Tuning an antibody Fv against a plasmid stabilization protein

Our target is a plasmid stabilization protein from unclassified Nitrospirota: MGGLSPYRLTYSQVCRSLIKKLHSKIKPALKNEIERLSATPFLGKPLIEEFEGFHSLPYRRYRIIYRVNNQEKVVEIHFVGHRKDFYEDFRKLLKGGFK

Our starting binder is an antibody Fv: VH: DVQLQESGPSLVKPSQTLSLTCSVTGDSVSKGKWSWIRKFPGNRLEYMGYVLGGRLTIYNPSLKSRISITRDTSKNQYYLDLNSVTTEDTATYYCANKPGRYWGQGTLVTVSA VL: DIVLTQSPATLSVTPGNSVSLSCRASQSVGTALHWYQQKSHESPRLLIKAASTLLSGIPSRFSGSGSGTDFTLSINSVETEDFGMYFCQQTNFTPFTFGGGTKLEIK

The predicted pose of the binder on its target:
Amino acid sequence: MGGLSPYRLTYSQVCRSLIKKLHSKIKPALKNEIERLSATPFLGKPLIEEFEGFHSLPYRRYRIIYRVNNQEKVVEIHFVGHRKDFYEDFRKLLKGGFK
Amino acid sequence: DVQLQESGPSLVKPSQTLSLTCSVTGDSVSKGKWSWIRKFPGNRLEYMGYVLGGRLTIYNPSLKSRISITRDTSKNQYYLDLNSVTTEDTATYYCANKPGRYWGQGTLVTVSA
Amino acid sequence: DIVLTQSPATLSVTPGNSVSLSCRASQSVGTALHWYQQKSHESPRLLIKAASTLLSGIPSRFSGSGSGTDFTLSINSVETEDFGMYFCQQTNFTPFTFGGGTKLEIK
Repeated sequence: MGGLSPYRLTYSQVCRSLIKKLHSKIKPALKNEIERLSATPFLGKPLIEEFEGFHSLPYRRYRIIYRVNNQEKVVEIHFVGHRKDFYEDFRKLLKGGFK
Repeated sequence: DVQLQESGPSLVKPSQTLSLTCSVTGDSVSKGKWSWIRKFPGNRLEYMGYVLGGRLTIYNPSLKSRISITRDTSKNQYYLDLNSVTTEDTATYYCANKPGRYWGQGTLVTVSA
Repeated sequence: DIVLTQSPATLSVTPGNSVSLSCRASQSVGTALHWYQQKSHESPRLLIKAASTLLSGIPSRFSGSGSGTDFTLSINSVETEDFGMYFCQQTNFTPFTFGGGTKLEIK
């Protein structure tokens, strides 16, 4: 019986820290939503411009930024932010402005 | 407008490191996406990797043990280092910003004994 | 890696005629599929982004269509300046991958 293996998930250190800070009622549900990417990595909306290759998965007021590494069959979770700020906050993170 | 220009050796011996420079005007390498792409004989294009926002480096997994992409914001340049080259690394190398919008002229690098 | 298969490999056309170039993806890439032109001794030039969006400065005789796995670049009334290589590229998966190209040449 042949089938495609699910994608493995990896989390950036920043993303792990952000998830750890979430309210105890939110954290399990958000992680559950992220884990859906293992079987359906393209649930999220593709990002544009300098963030081409990344996707944004919505969960309530949060957005999860991730990238699908198809060669290693990994979904890399890079960031979690609020929907109104996540683009700018991710841009700041990449410039080293997130302290 | 953004302008990019590749520079470096046109001939590299097998097992050496291929080192290229991309000089950029019109935008800062500290922000945005700065890529290396190569075109093999026979018209096959390969996306080698990029640096995003000046801090995140994404490499093609087929190259990740050999490739390094770095930048120098004071010179407004970014670089490609490809270790342990073979004749199969003979290609025209392009630097690009927002892949597709802005490309350098390309530089042919031949790997030959 | 996502394989993009372009066909035909070579397309001979008389200027004034219209052509269509095909790009098929091994998995759905949504609309994250882009078309490039590369003439001899030049750098690639982006023509169409996101399957169907024509970049400013590109002649309106170029158009793109498709989504998922099947994509088409159309050139209405080919001009002599259009001869060269055409590549598709997907950016839905990393690494980004290119098709093998279609050579458009004078008949």

Binder residues are marked VH or VL, and unmarked residues belong to the target. Numbering runs sequentially along each chain, following no antibody scheme. Every structure and binding outcome here is computed, with no measurement behind it.

Let's begin with the site. CDR-H2 lies against the target loop carrying E50, F51 and F54, and against the helical residues L94 and K95. On that same loop, VH K33 and VL H34 hydrogen-bond to E52, while VL K49 forms a salt bridge with E49. CDR-L3 meets F42 and the strand through R67 and V68. Each candidate is built from, and compared with, the best design so far, which we call the incumbent.

For the VH L52F candidate, predicted affinity declines. The leucine, in CDR-H2, nestles among E50, F51, F54 and L94. Phenylalanine is also hydrophobic, but its rigid ring may fit poorly there. It cannot be placed reliably, so that remains an inference. We keep leucine.

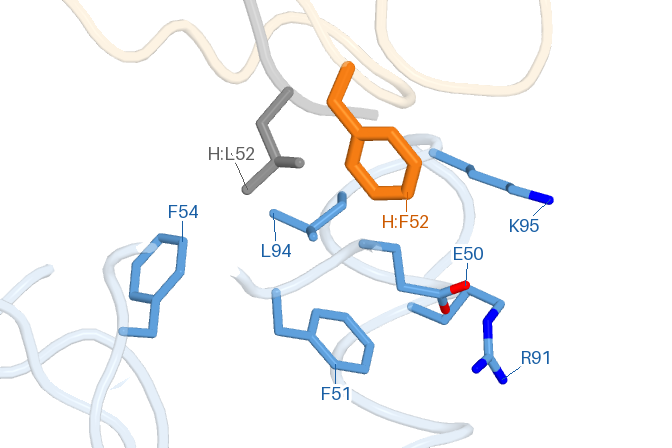
VH L52F near E50, F51, F54 and L94, with the old side chain gray, the new one orange and target residues blue. The close-ups each come from a single predicted structure, whose polar contacts are dashed; only those that persist from model to model count as bonds in the text.

The consequence of VH G53Y is stronger predicted binding. Glycine at this CDR-H2 position only grazes L94 and K95. Tyrosine rests against both, as well as E50, F51 and R91, and hydrogen-bonds to E50 and R91. A ring with a polar tip seems well suited to bridging loop and helix, even though VH L52 loses touch with F54. This becomes the incumbent.

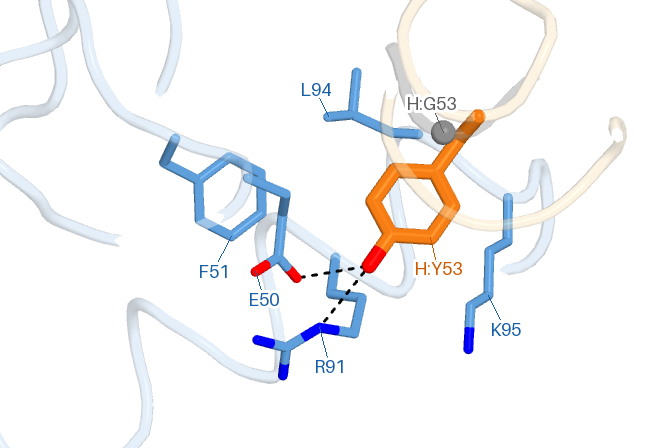
VH G53Y with E50, F51, R91, L94 and K95.

VH L52V greatly weakens predicted binding. Valine is shorter than leucine and branches next to the backbone, so it may fail to reach E50, F51 and L94, although its placement is uncertain. The incumbent stands.

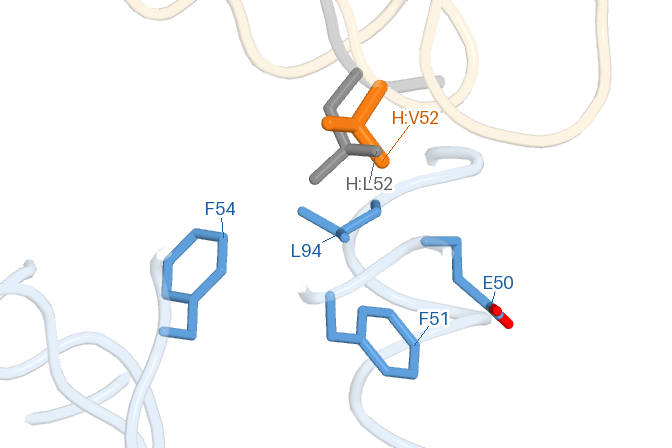
VH L52V with E50, F51, F54 and L94.

With VH L52Y, we note a large drop in computed affinity. There is no dependable structure to inspect, but a bulky ring and a hydroxyl may be hard to accommodate where leucine meets E50, F51 and L94. Leucine stays.

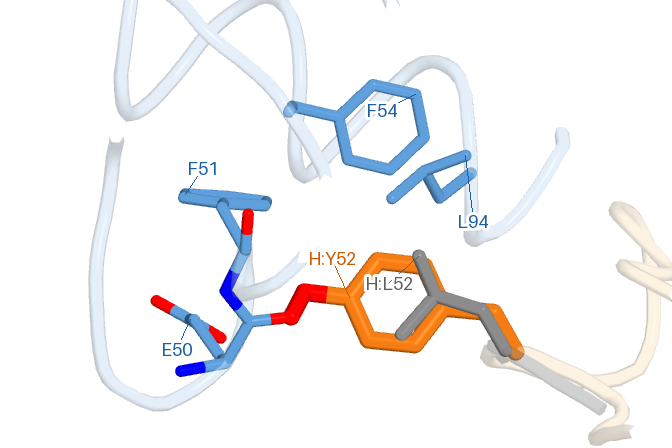
VH L52Y with E50, F51, F54 and L94.

After VH Y53K and VH R55E together, binding is expected to be much reduced. In the incumbent, the tyrosine spans loop and helix, while the arginine lies along L94, K95 and G96 and hydrogen-bonds to the L94 backbone. Neither replacement can be positioned with confidence. Losing the ring is a plausible cost, but we cannot separate the changes, and we keep neither.

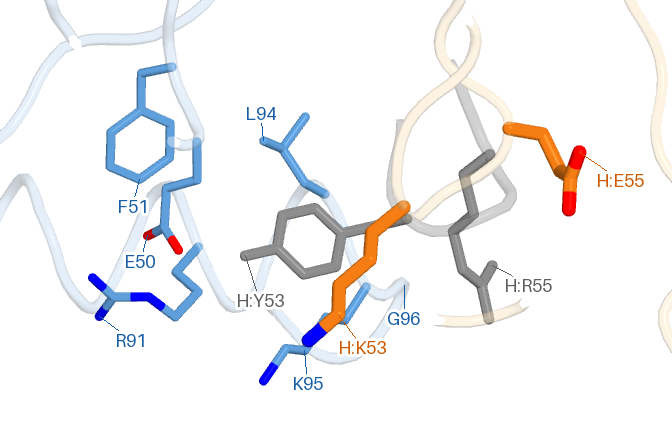
VH Y53K and VH R55E with E50, F51, R91, L94, K95 and G96.

The VH R55T candidate is predicted to be a better binder than the incumbent. Threonine still touches L94 and hydrogen-bonds to its backbone, but gives up K95 and G96, and VH L56 loses H78. The contacts alone don't explain the gain; perhaps a short side chain makes that bond with less flexibility to surrender. We carry threonine forward.

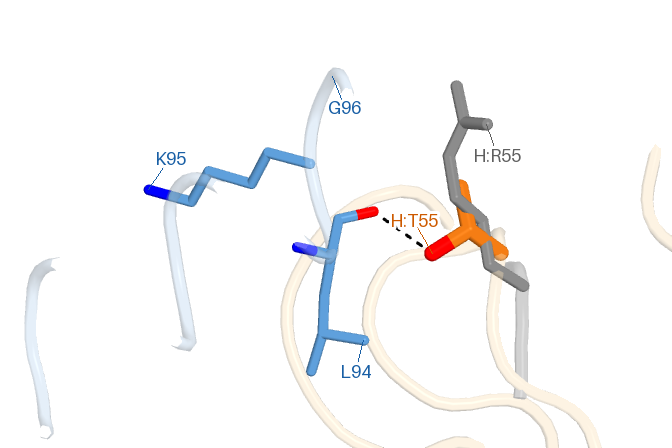
VH R55T with L94, K95 and G96.

For the candidate combining VH G54E, VL G30S and VL A32P, modelled affinity improves. None of the original residues holds a steady contact. Now the glutamate leans on K95, where its negative charge may be welcome, and both it and VH T55 form backbone-to-backbone hydrogen bonds with L94. VH L56 also picks up F54. In CDR-L1, the proline lays its nonpolar ring against P46, while the serine finds no lasting partner. The credit belongs to the set, and all three join the incumbent.

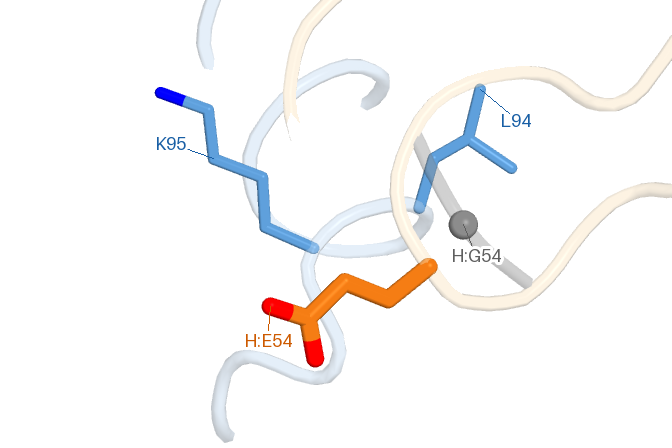
VH G54E with L94 and K95.

The consequence of VH L52I is weaker predicted binding. Isoleucine retains E50 and L94 but loses F51. Since the two side chains are isomers, this suggests that the position of the branch matters, beyond size or hydrophobicity. We stay with leucine.

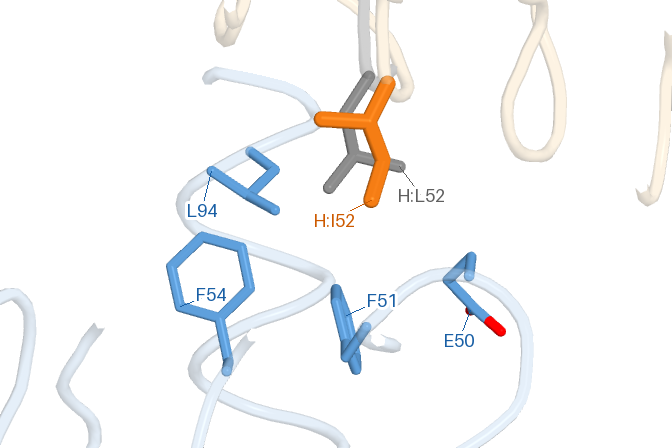
VH L52I with E50, F51, F54 and L94.

VH K31N together with VL F93M improves predicted binding. In CDR-H1, the lysine by now has no stable contact, and asparagine merely brushes K95. In CDR-L3, methionine meets the same F42, V68 and N70 as phenylalanine. A flexible chain might settle better there, or removing a positive charge near K95 might help, but the contacts don't decide it. Both changes go forward.

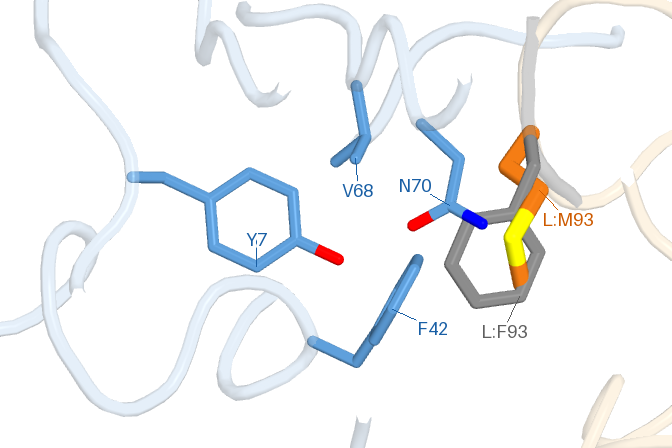
VL F93M with Y7, F42, V68 and N70.

With VH L52A and VL T91S, we note a steep fall in computed affinity. Alanine removes most of the side chain that meets E50, F51 and L94. In CDR-L3, the threonine touches and hydrogen-bonds to E52; serine retains a hydroxyl but lacks the methyl. Neither new residue is placed reliably. The earlier leucine replacements make alanine a suspect, without clearing serine. The incumbent remains.

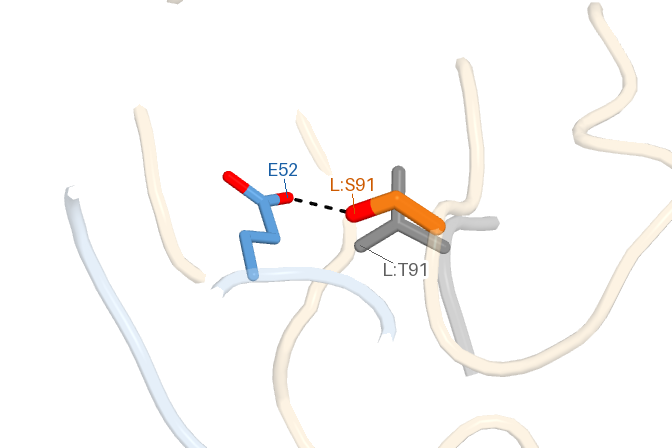
VL T91S with E52.

After VL F96L, binding is expected to be about unchanged. This CDR-L3 phenylalanine rests on G53, whereas leucine makes no persistent contact, so the ring's touch appears to contribute little. With nothing clearly gained, phenylalanine stays.

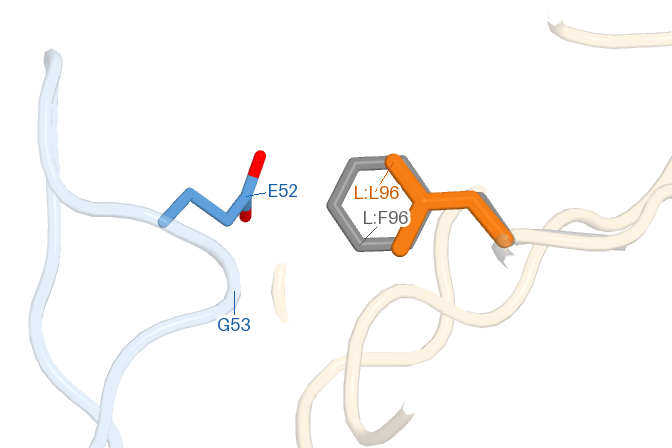
VL F96L with E52 and G53.

The candidate with VH N31D and VH K33I is predicted to be a worse binder than the incumbent. Both changes are in CDR-H1. Aspartate, like asparagine, only skims K95. The lysine hydrogen-bonds to the backbone of E50 and E52, which an isoleucine side chain cannot do, and the isoleucine scarcely reaches E50. Elsewhere, VL T94 gains contact with R67 and a hydrogen bond to the V68 backbone, but loses N69. The missing lysine bonds are the likeliest cause, though that change isn't isolated. We keep neither.

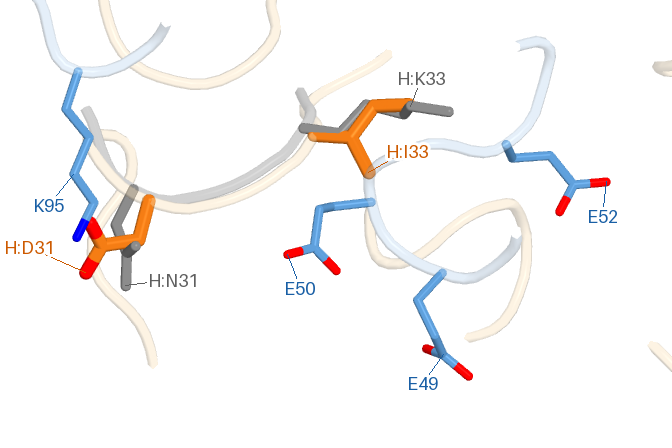
VH N31D and VH K33I with E49, E50, E52 and K95.

VL S30N has essentially no effect on predicted binding. In CDR-L1, asparagine sits against P46, which serine just grazes, but a polar amide may gain little from a nonpolar ring. We retain serine.

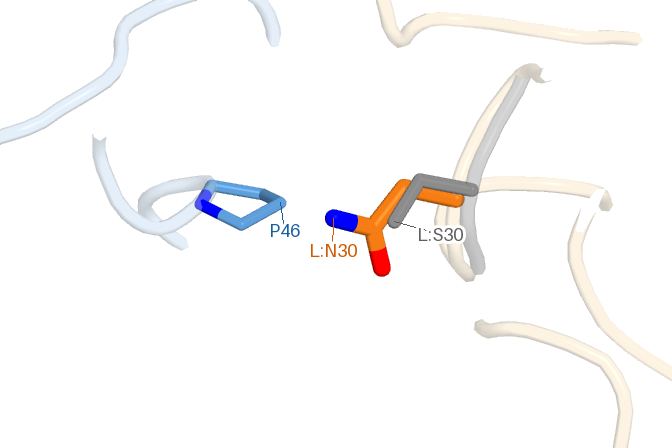
VL S30N with P46.

With VL S28V, we note that computed affinity stays about where it is. This CDR-L1 serine has a glancing contact with M1, and valine has no steady one, as we might expect at the rim of an interface. A salt bridge appears between VH K64 and E72, with no evident net benefit. The incumbent holds.

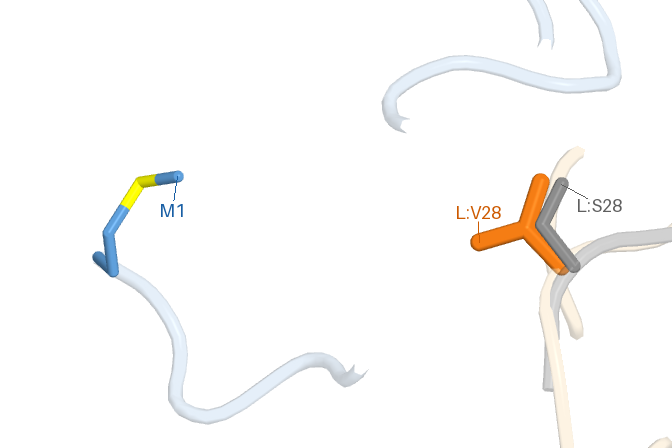
VL S28V with M1.

After VH Y53E, VH L56I and VL P95V, binding is expected to be sharply reduced. Glutamate makes a salt bridge with K95, but forfeits tyrosine's hydrogen bonds and its contact with F51, and puts negative charge beside E50. Isoleucine keeps L94 but loses F54. In CDR-L3, valine loses proline's faint touch on Q71, and neighbouring VL T94 loses its R67 hydrogen bond and N69 contact. Repulsion and poorer packing probably both contribute, and we adopt none of the three.

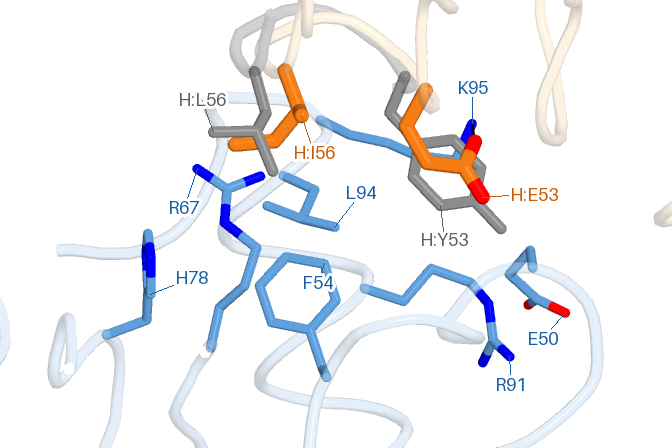
VH Y53E and VH L56I with E50, F54, R91, L94 and K95.

The overall best design therefore carries VH K31N, VH G53Y, VH G54E, VH R55T, VL G30S, VL A32P and VL F93M. It is predicted to bind far better than the start, and its interface is modelled with confidence.

Here is its sequence: VH: DVQLQESGPSLVKPSQTLSLTCSVTGDSVSNGKWSWIRKFPGNRLEYMGYVLYETLTIYNPSLKSRISITRDTSKNQYYLDLNSVTTEDTATYYCANKPGRYWGQGTLVTVSA VL: DIVLTQSPATLSVTPGNSVSLSCRASQSVSTPLHWYQQKSHESPRLLIKAASTLLSGIPSRFSGSGSGTDFTLSINSVETEDFGMYFCQQTNMTPFTFGGGTKLEIK

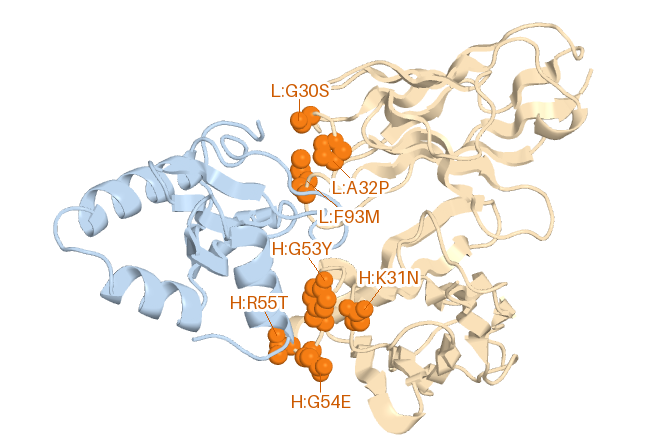
The final complex, with the target pale blue, the binder pale orange and side chains that differ from the start as orange spheres.

So what does this target want? In CDR-H2, the predictions favor leucine at VH 52, against E50, F51 and L94, and tyrosine at VH 53, linking E50 to R91. They prefer a compact threonine to arginine at VH 55, where it joins VH E54 in holding the L94 backbone, while VH L56 covers F54 and L94.

Around the acidic loop, the favored design offers hydrogen bonds from VH K33, VL H34 and VL T91, and a salt bridge from VL K49. VL T94 pairs with the backbone of V68 and N70. Nonpolar VL P32 and VL M93 meet P46 and the F42 patch, though each arrives alongside other changes. VL 28, VL 30 and VL 96 appear tolerant of the replacements tried.

The predictions argue against aromatic or beta-branched residues at VH 52. Less directly, because the evidence comes from combined changes, they also discourage a charge in place of VH Y53 and a hydrophobe in place of VH K33.